Biochemist: The target is a HAD-IA family hydrolase from Comamonadaceae: MGHRRSAVVGEAVAPPARPRALLFDLGNVVVDVDVGRSLQAWAAHSRLPAAALQARFAVDAAYCRHETGALDAAGWFEYLRGHLELEGDDARIRDGWNALLLAEIAETTTLIDRVRTAVPCHALSNTNVTHVAAIEERFPGLLPRFARVFVSHEIGHRKPAPEAFAHVLQSLDLPAHEVLFFDDLPENCEAAQALGLQAVLVRQPADVREALEARGLL

The starting design is a 63-residue minibinder: SEERERYIRLRDELWRVYKEVPRRRIERGEETEAVRLASEFFLMMAKTPEDAEAYIRELEALL

In silico complex, binder last:
């Protein structure tokens, strides 16, 4: 929207190209997530207070290895146990990890239900085997909305790596400009755009609706 | 609402800082992978305006 401009004044702006596929991030686009809930749940079983857990927890090498499938669930829980000084078995640590999953973002899932009758909707998520299982259990209607669900731990690459997007384009057999990508993280949107995908930064569900309307899909 | 607008504004600022800090450290020849990964974490953790303000300060302290 930067260089845009009143829609009615001066230079005409070409409407965005109509995509042949929609590609959605999951976290904070389709499902509300809050890592703070995991930190809070874990603090009940740590010698460290929640603030200290927050100071230690990061998207670090172990986190990224877990999201790319290079570190399995047992290894991830053992890492968390040591790194956050957590007490308890893997099931307790897993339950804390899953606490970040809050609720479906109903306004967006409603939009997906409307549009998916006309254009296929797919997902591309930086995630892990534990969260996918929890999503399937807690939100059993969520993933079935998508024709394809691409997950980083199976692909072996996480966004914003270009390989994650290239995998999707190859699997869908579509040129980049025919795919419209939705993500709440600016770096992921920029990476998609650099490969030629259309991309929308999602700050709220209205951003999804407006992008779909601008393309004649609603 | 004023609170929602403030959150969006601060999240946009957090995004600006998140891009800028690793870039400046790279320009100085400093190790930035951990900073870049931590910056993504701050964007993920920023659920309130107060979160965003705190994370902006943490990121700026890395300059």

How does it sit?

Structural biologist: Binder helix 1 lies against target D184, P186, E187, E190 and R203. Helix 2 covers target V35, F57 to V59 and L185, and loop residue K47 reaches target N28 and D32 to D34. Every structure and outcome here is predicted, with no binding measurements behind it.

Biochemist: Round 1 edits the binder with I to E at position 26 and K to R at 47. Better, worse or a tie?

Structural biologist: Predicted better, so this becomes the template, the design to beat. R47 keeps the salt bridge to target D32 and adds one to D34, but loses the hydrogen bond to N28. Position 26 has no steady contact either way, and neither edit can be credited alone.

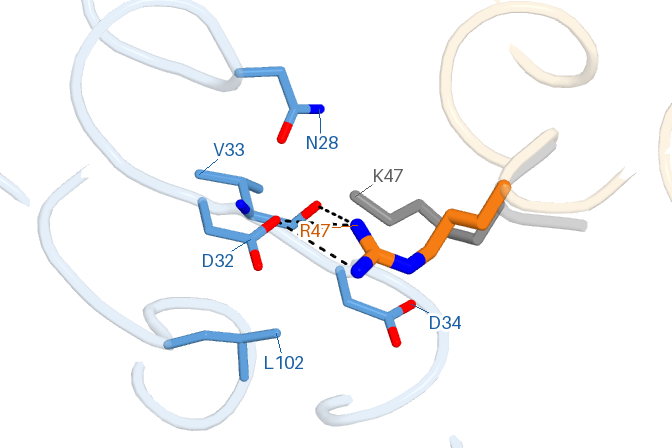
K to R at 47 near target N28, D32 and D34, with the old side chain gray, the new orange and target residues blue. Here and below, any dashes link polar atoms that lie close in one sampled model; the text counts only contacts that most of the models share.

Biochemist: Round 2 is R to K at 4 and W to Y at 15. Is binding lower or higher?

Structural biologist: Essentially the same in the prediction, so the template stays. K4 loses arginine's hydrogen bond to target Q204. Y15 keeps the packing on target P186 and trades packing on E187 for a hydrogen bond to E190.

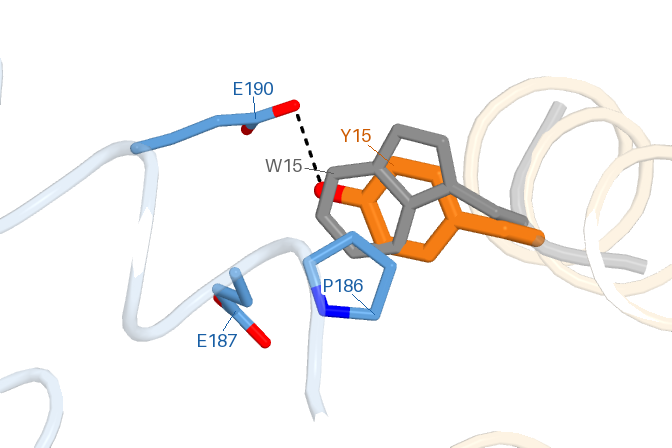
W to Y at 15, with target P186, E187 and E190.

Biochemist: Would round 3, W to Y at 15 alone, compromise the hold?

Structural biologist: Unlikely; the predicted hold stays about the same, and the template stands. Either ring covers target P186, and the hydroxyl's bond to E190 may offset the smaller surface.

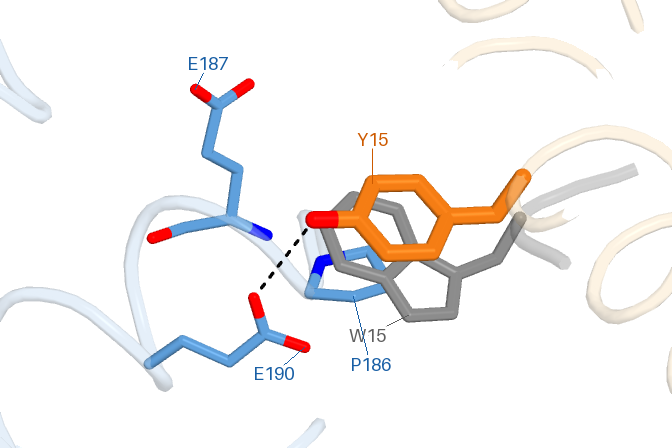
W to Y at 15 beside target P186, E187 and E190.

Biochemist: How would you tag round 4, M to F at 44?

Structural biologist: Worse, as modelled, and it is dropped. Methionine in helix 2 only grazes target V35, V59 and Y63, while phenylalanine packs on V35. Perhaps a rigid ring fits this space less well than a flexible chain.

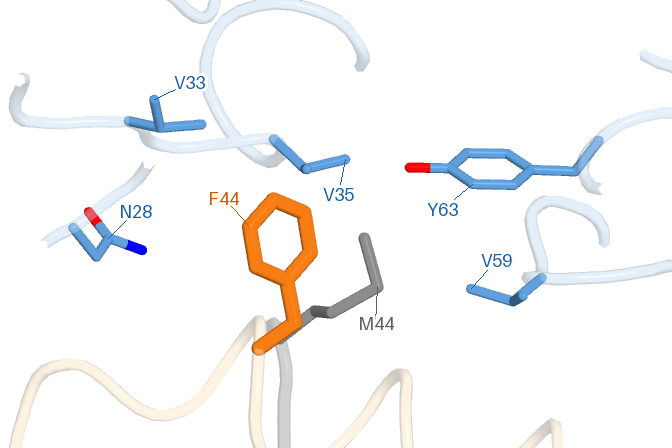
M to F at 44, with target V35, V59 and Y63.

Biochemist: Round 5 combines W to Y at 15, F to K at 41 and R to K at 47. Lower or higher binding?

Structural biologist: Predicted higher, and all three carry forward. K41 gives up packing on target A58 and V59 but hydrogen-bonds to the backbone of Q54 and F57. K47 regains target N28 and loses the D34 salt bridge, while Y15 bonds to target E190. The credit can't be divided.

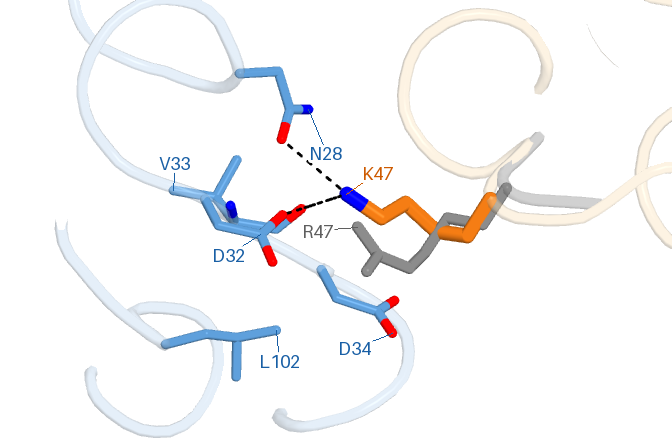
R to K at 47, with target N28, D32 and D34.

Biochemist: Round 6 has R to E at 4, K to E at 41 and Y to W at 55. Is the hold likely to suffer?

Structural biologist: Yes, severely in the prediction, so the template stays. Glutamate cannot donate the bonds that R4 makes to target R203's backbone and K41 to that of Q54 and F57. E41 bonds to target V59's backbone instead, and either ring at 55 just brushes Q54. Binder R11 also loses its salt bridge to target D184. The charge reversals are plausible but unproven causes.

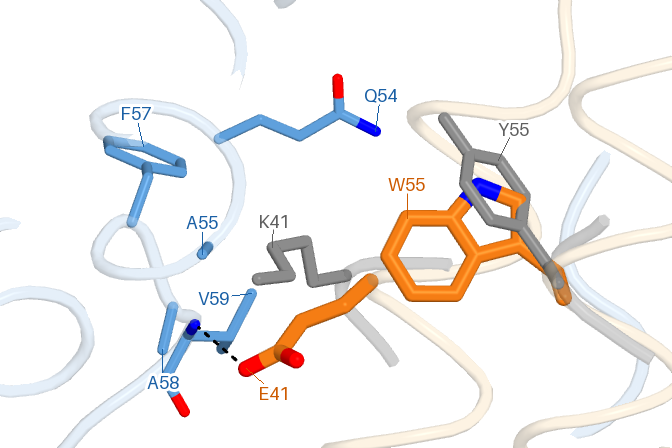
K to E at 41 and Y to W at 55, with target Q54 and F57 to V59.

Biochemist: Round 7 is Y to H at 55. Better, worse or a tie?

Structural biologist: A predicted tie, leaving the template alone. This helix 3 position loses only a faint contact with target Q54, so it probably contributes little.

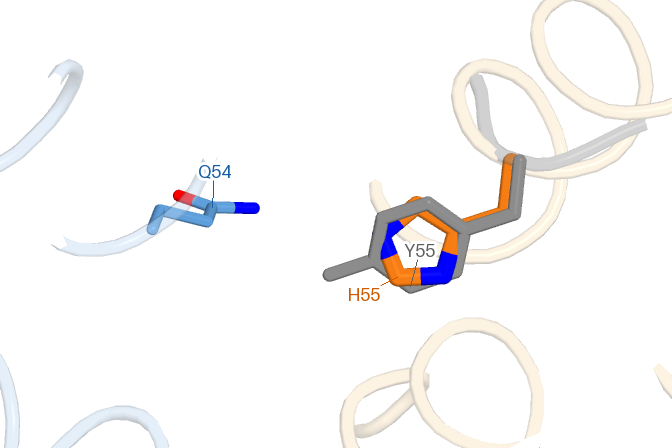
Y to H at 55, with target Q54.

Biochemist: Round 8 brings D to E at 12, L to N at 37 and L to F at 43. Does binding fall or rise?

Structural biologist: Neither, as computed, and none carries forward. E12 loses the salt bridge to target R203, while N37 packs on target V59 and F43 on L185 and P186. Gains and losses may cancel.

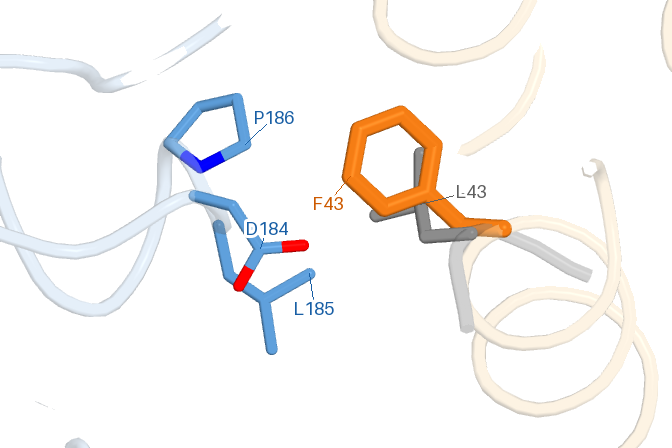
L to F at 43, with target D184, L185 and P186.

Biochemist: Would round 9, L to N at 37 alone, weaken the hold?

Structural biologist: Unlikely; it is expected to tighten, giving a new template. Leucine grazes target V59, and asparagine grazes A58 to D60. A polar group may suit this loop edge, but such light contacts don't explain the gain.

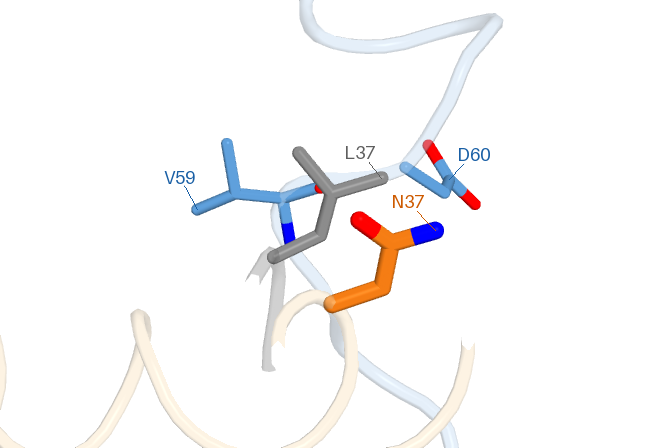
L to N at 37, with target V59 and D60.

Biochemist: Your tag for round 10, with R to S at 4, K to Y at 19 and K to H at 47?

Structural biologist: Far worse in the prediction, and discarded. S4 loses the bond to target R203, and Y19 skims target E190 where lysine skimmed E187. H47, shorter and mostly neutral, still touches target V33 and D34 but loses N28 and D32. No edit is isolated here.

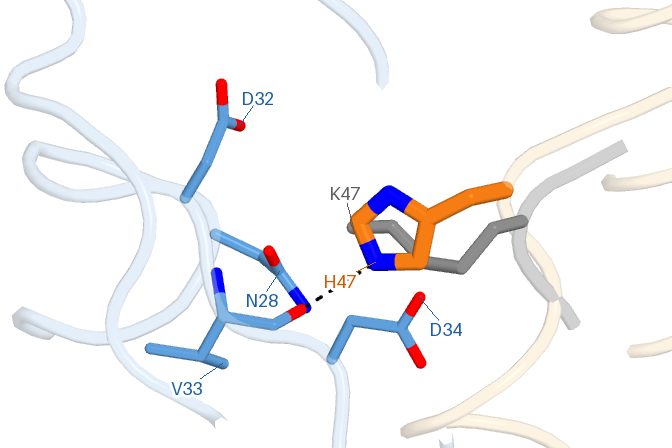
K to H at 47, with target N28 and D32 to D34.

Biochemist: Round 11 is Y to R at 18 and E to T at 40. Lower or higher binding?

Structural biologist: Predicted far lower, so the template stays. R18 turns a light touch on target E187 into a salt bridge, while T40 keeps packing on V59 but loses the bridge to R158. That lost pair may matter more, though either edit could be responsible.

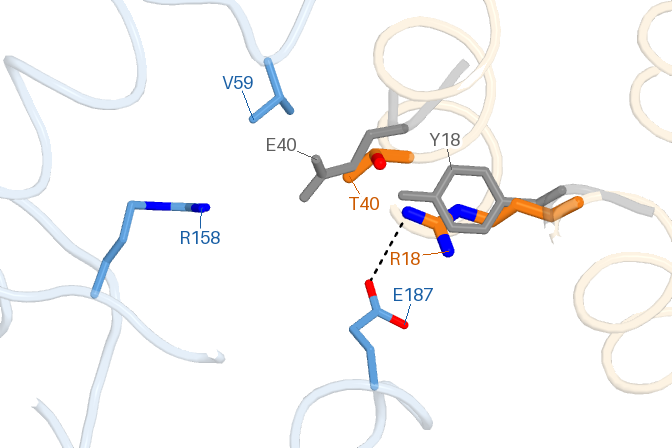
E to T at 40 and Y to R at 18, with target V59, R158 and E187.

Biochemist: Would round 12, K to F at 41, compromise the hold?

Structural biologist: Yes, it is predicted to weaken greatly, and the edit is dropped. The ring packs on target F57 and A58 but cannot replace lysine's hydrogen bonds to the backbone of Q54, A55 and F57. In this template, those bonds appear valuable.

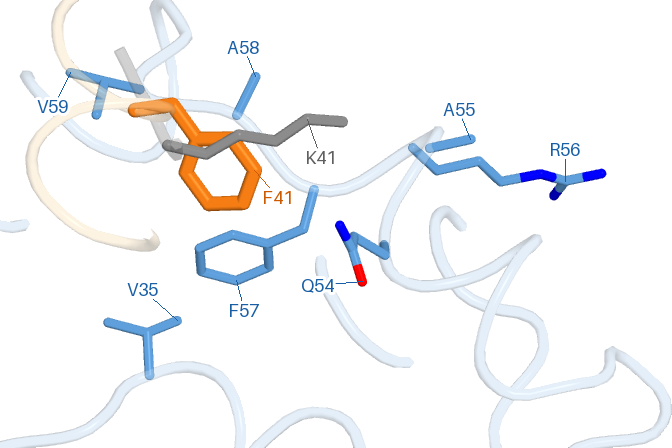
K to F at 41, with target Q54 to V59.

Biochemist: How does round 13, K to Y at 19, rate?

Structural biologist: Far worse, as modelled, so lysine stays. Tyrosine replaces a faint contact with packing and hydrogen bonds at target P186, E187 and E190, which hardly explains a loss. Removing positive charge beside those glutamates may be costly, or the ring may crowd binder Y15, whose contacts shift.

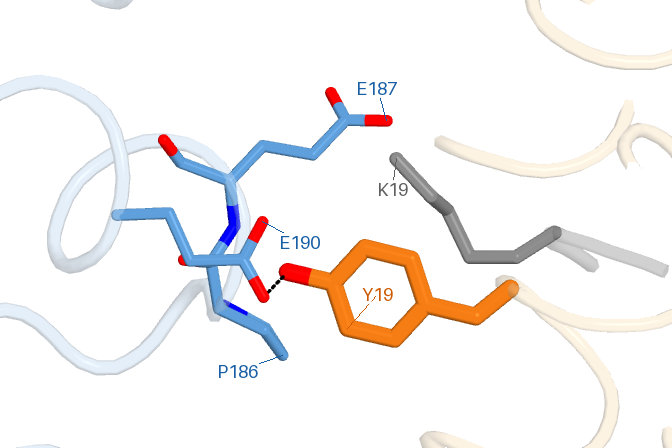
K to Y at 19, with target P186, E187 and E190.

Biochemist: Round 14 is P to K at 22. Is binding lower or higher?

Structural biologist: Predicted far higher, making a new template. Neither residue steadily touches the target. Proline disrupts helices, so replacing it may steady helix 1. Elsewhere, binder R11 gains a bond to target D184's backbone and Y15 packs on E190, though binder K47 loses target N28 and D32.

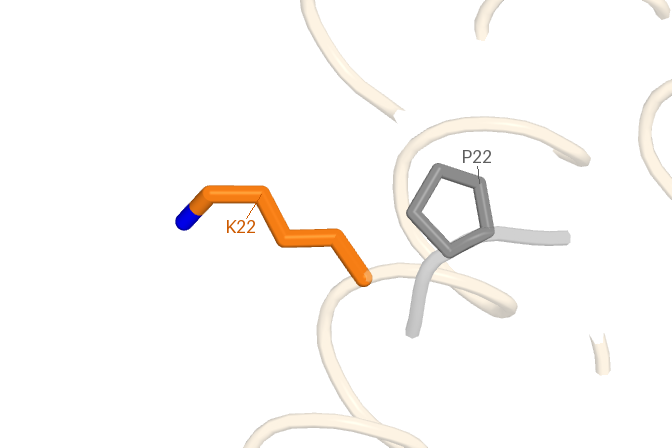
P to K at 22, with no target residue close enough to draw.

Biochemist: Round 15 has E to A at 27, N to L at 37 and K to F at 41. Would the hold suffer?

Structural biologist: Unlikely; the predicted hold tightens, and this becomes the template. Position 27 has no steady contact. L37 and F41 give up hydrogen bonds to the target backbone, with L37 packing on V59 and F41 on F57 to V59. Phenylalanine fares very differently in round 12, so its value apparently depends on the surrounding sequence, perhaps on a hydrophobic neighbor at 37.

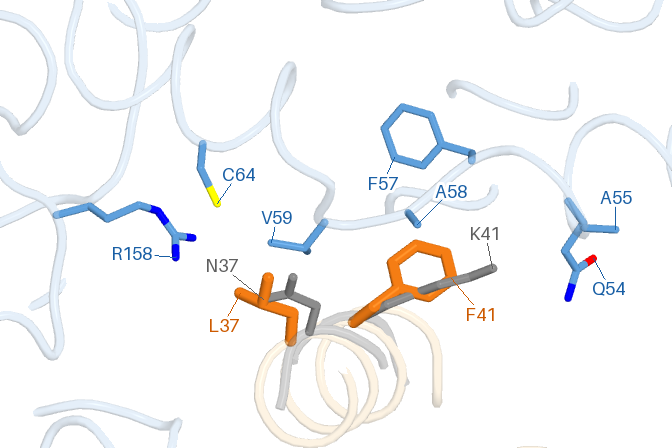
K to F at 41 and N to L at 37, with target F57, A58 and V59.

Biochemist: Round 16 is E to D at 5. Better, worse or a tie?

Structural biologist: A predicted tie, so the template stays. Neither acidic side chain, here in helix 1, keeps contact with the target.

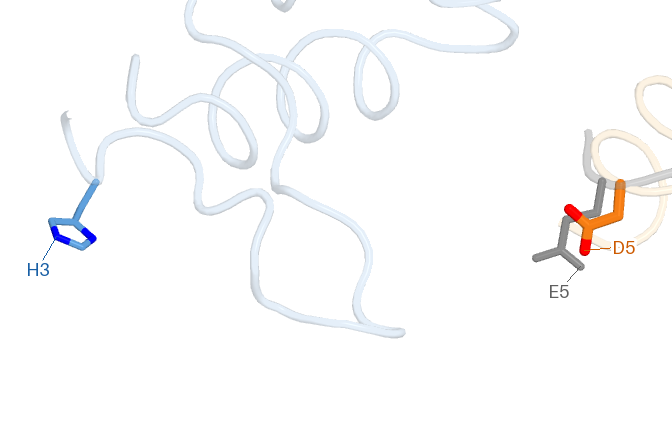
E to D at 5, with target H3.

Biochemist: Which design is best overall?

Structural biologist: The round 15 template, predicted to be far better than the start, with a confidently modelled interface. It differs by Y15, K22, E26 and A27: SEERERYIRLRDELYRVYKEVKRRREARGEETEAVRLASEFFLMMAKTPEDAEAYIRELEALL

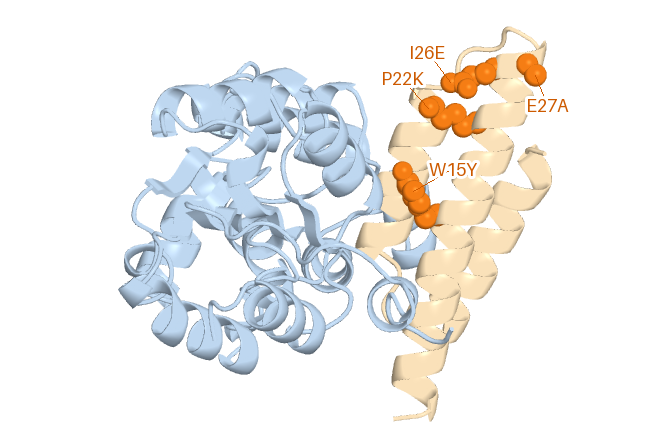
The final complex, with the target pale blue, the binder pale orange and side chains that differ from the start as orange spheres.

Biochemist: So what does this target want from a binder?

Structural biologist: The predictions favor complementary charges around a hydrophobic center. Binder R11 pairs with target D184, D12 with R203, K19 with E190, R36 with E187, and E40 with R158. Binder R4 and K47 bond to the target backbone at R203 and V33. For packing, tyrosine or tryptophan at 15 covers target P186, L43 meets L185, and M45 meets V35 and L39. Against the target's F57 to V59 loop, either L37 with F41 or N37 with K41 can serve, depending on context.

They disfavor proline at 22, tyrosine at 19, phenylalanine at 44, and F41 alongside N37. Less certainly, since those edits come in groups, they warn against removing the charge at 4, 40 or 47 and against glutamate at 41.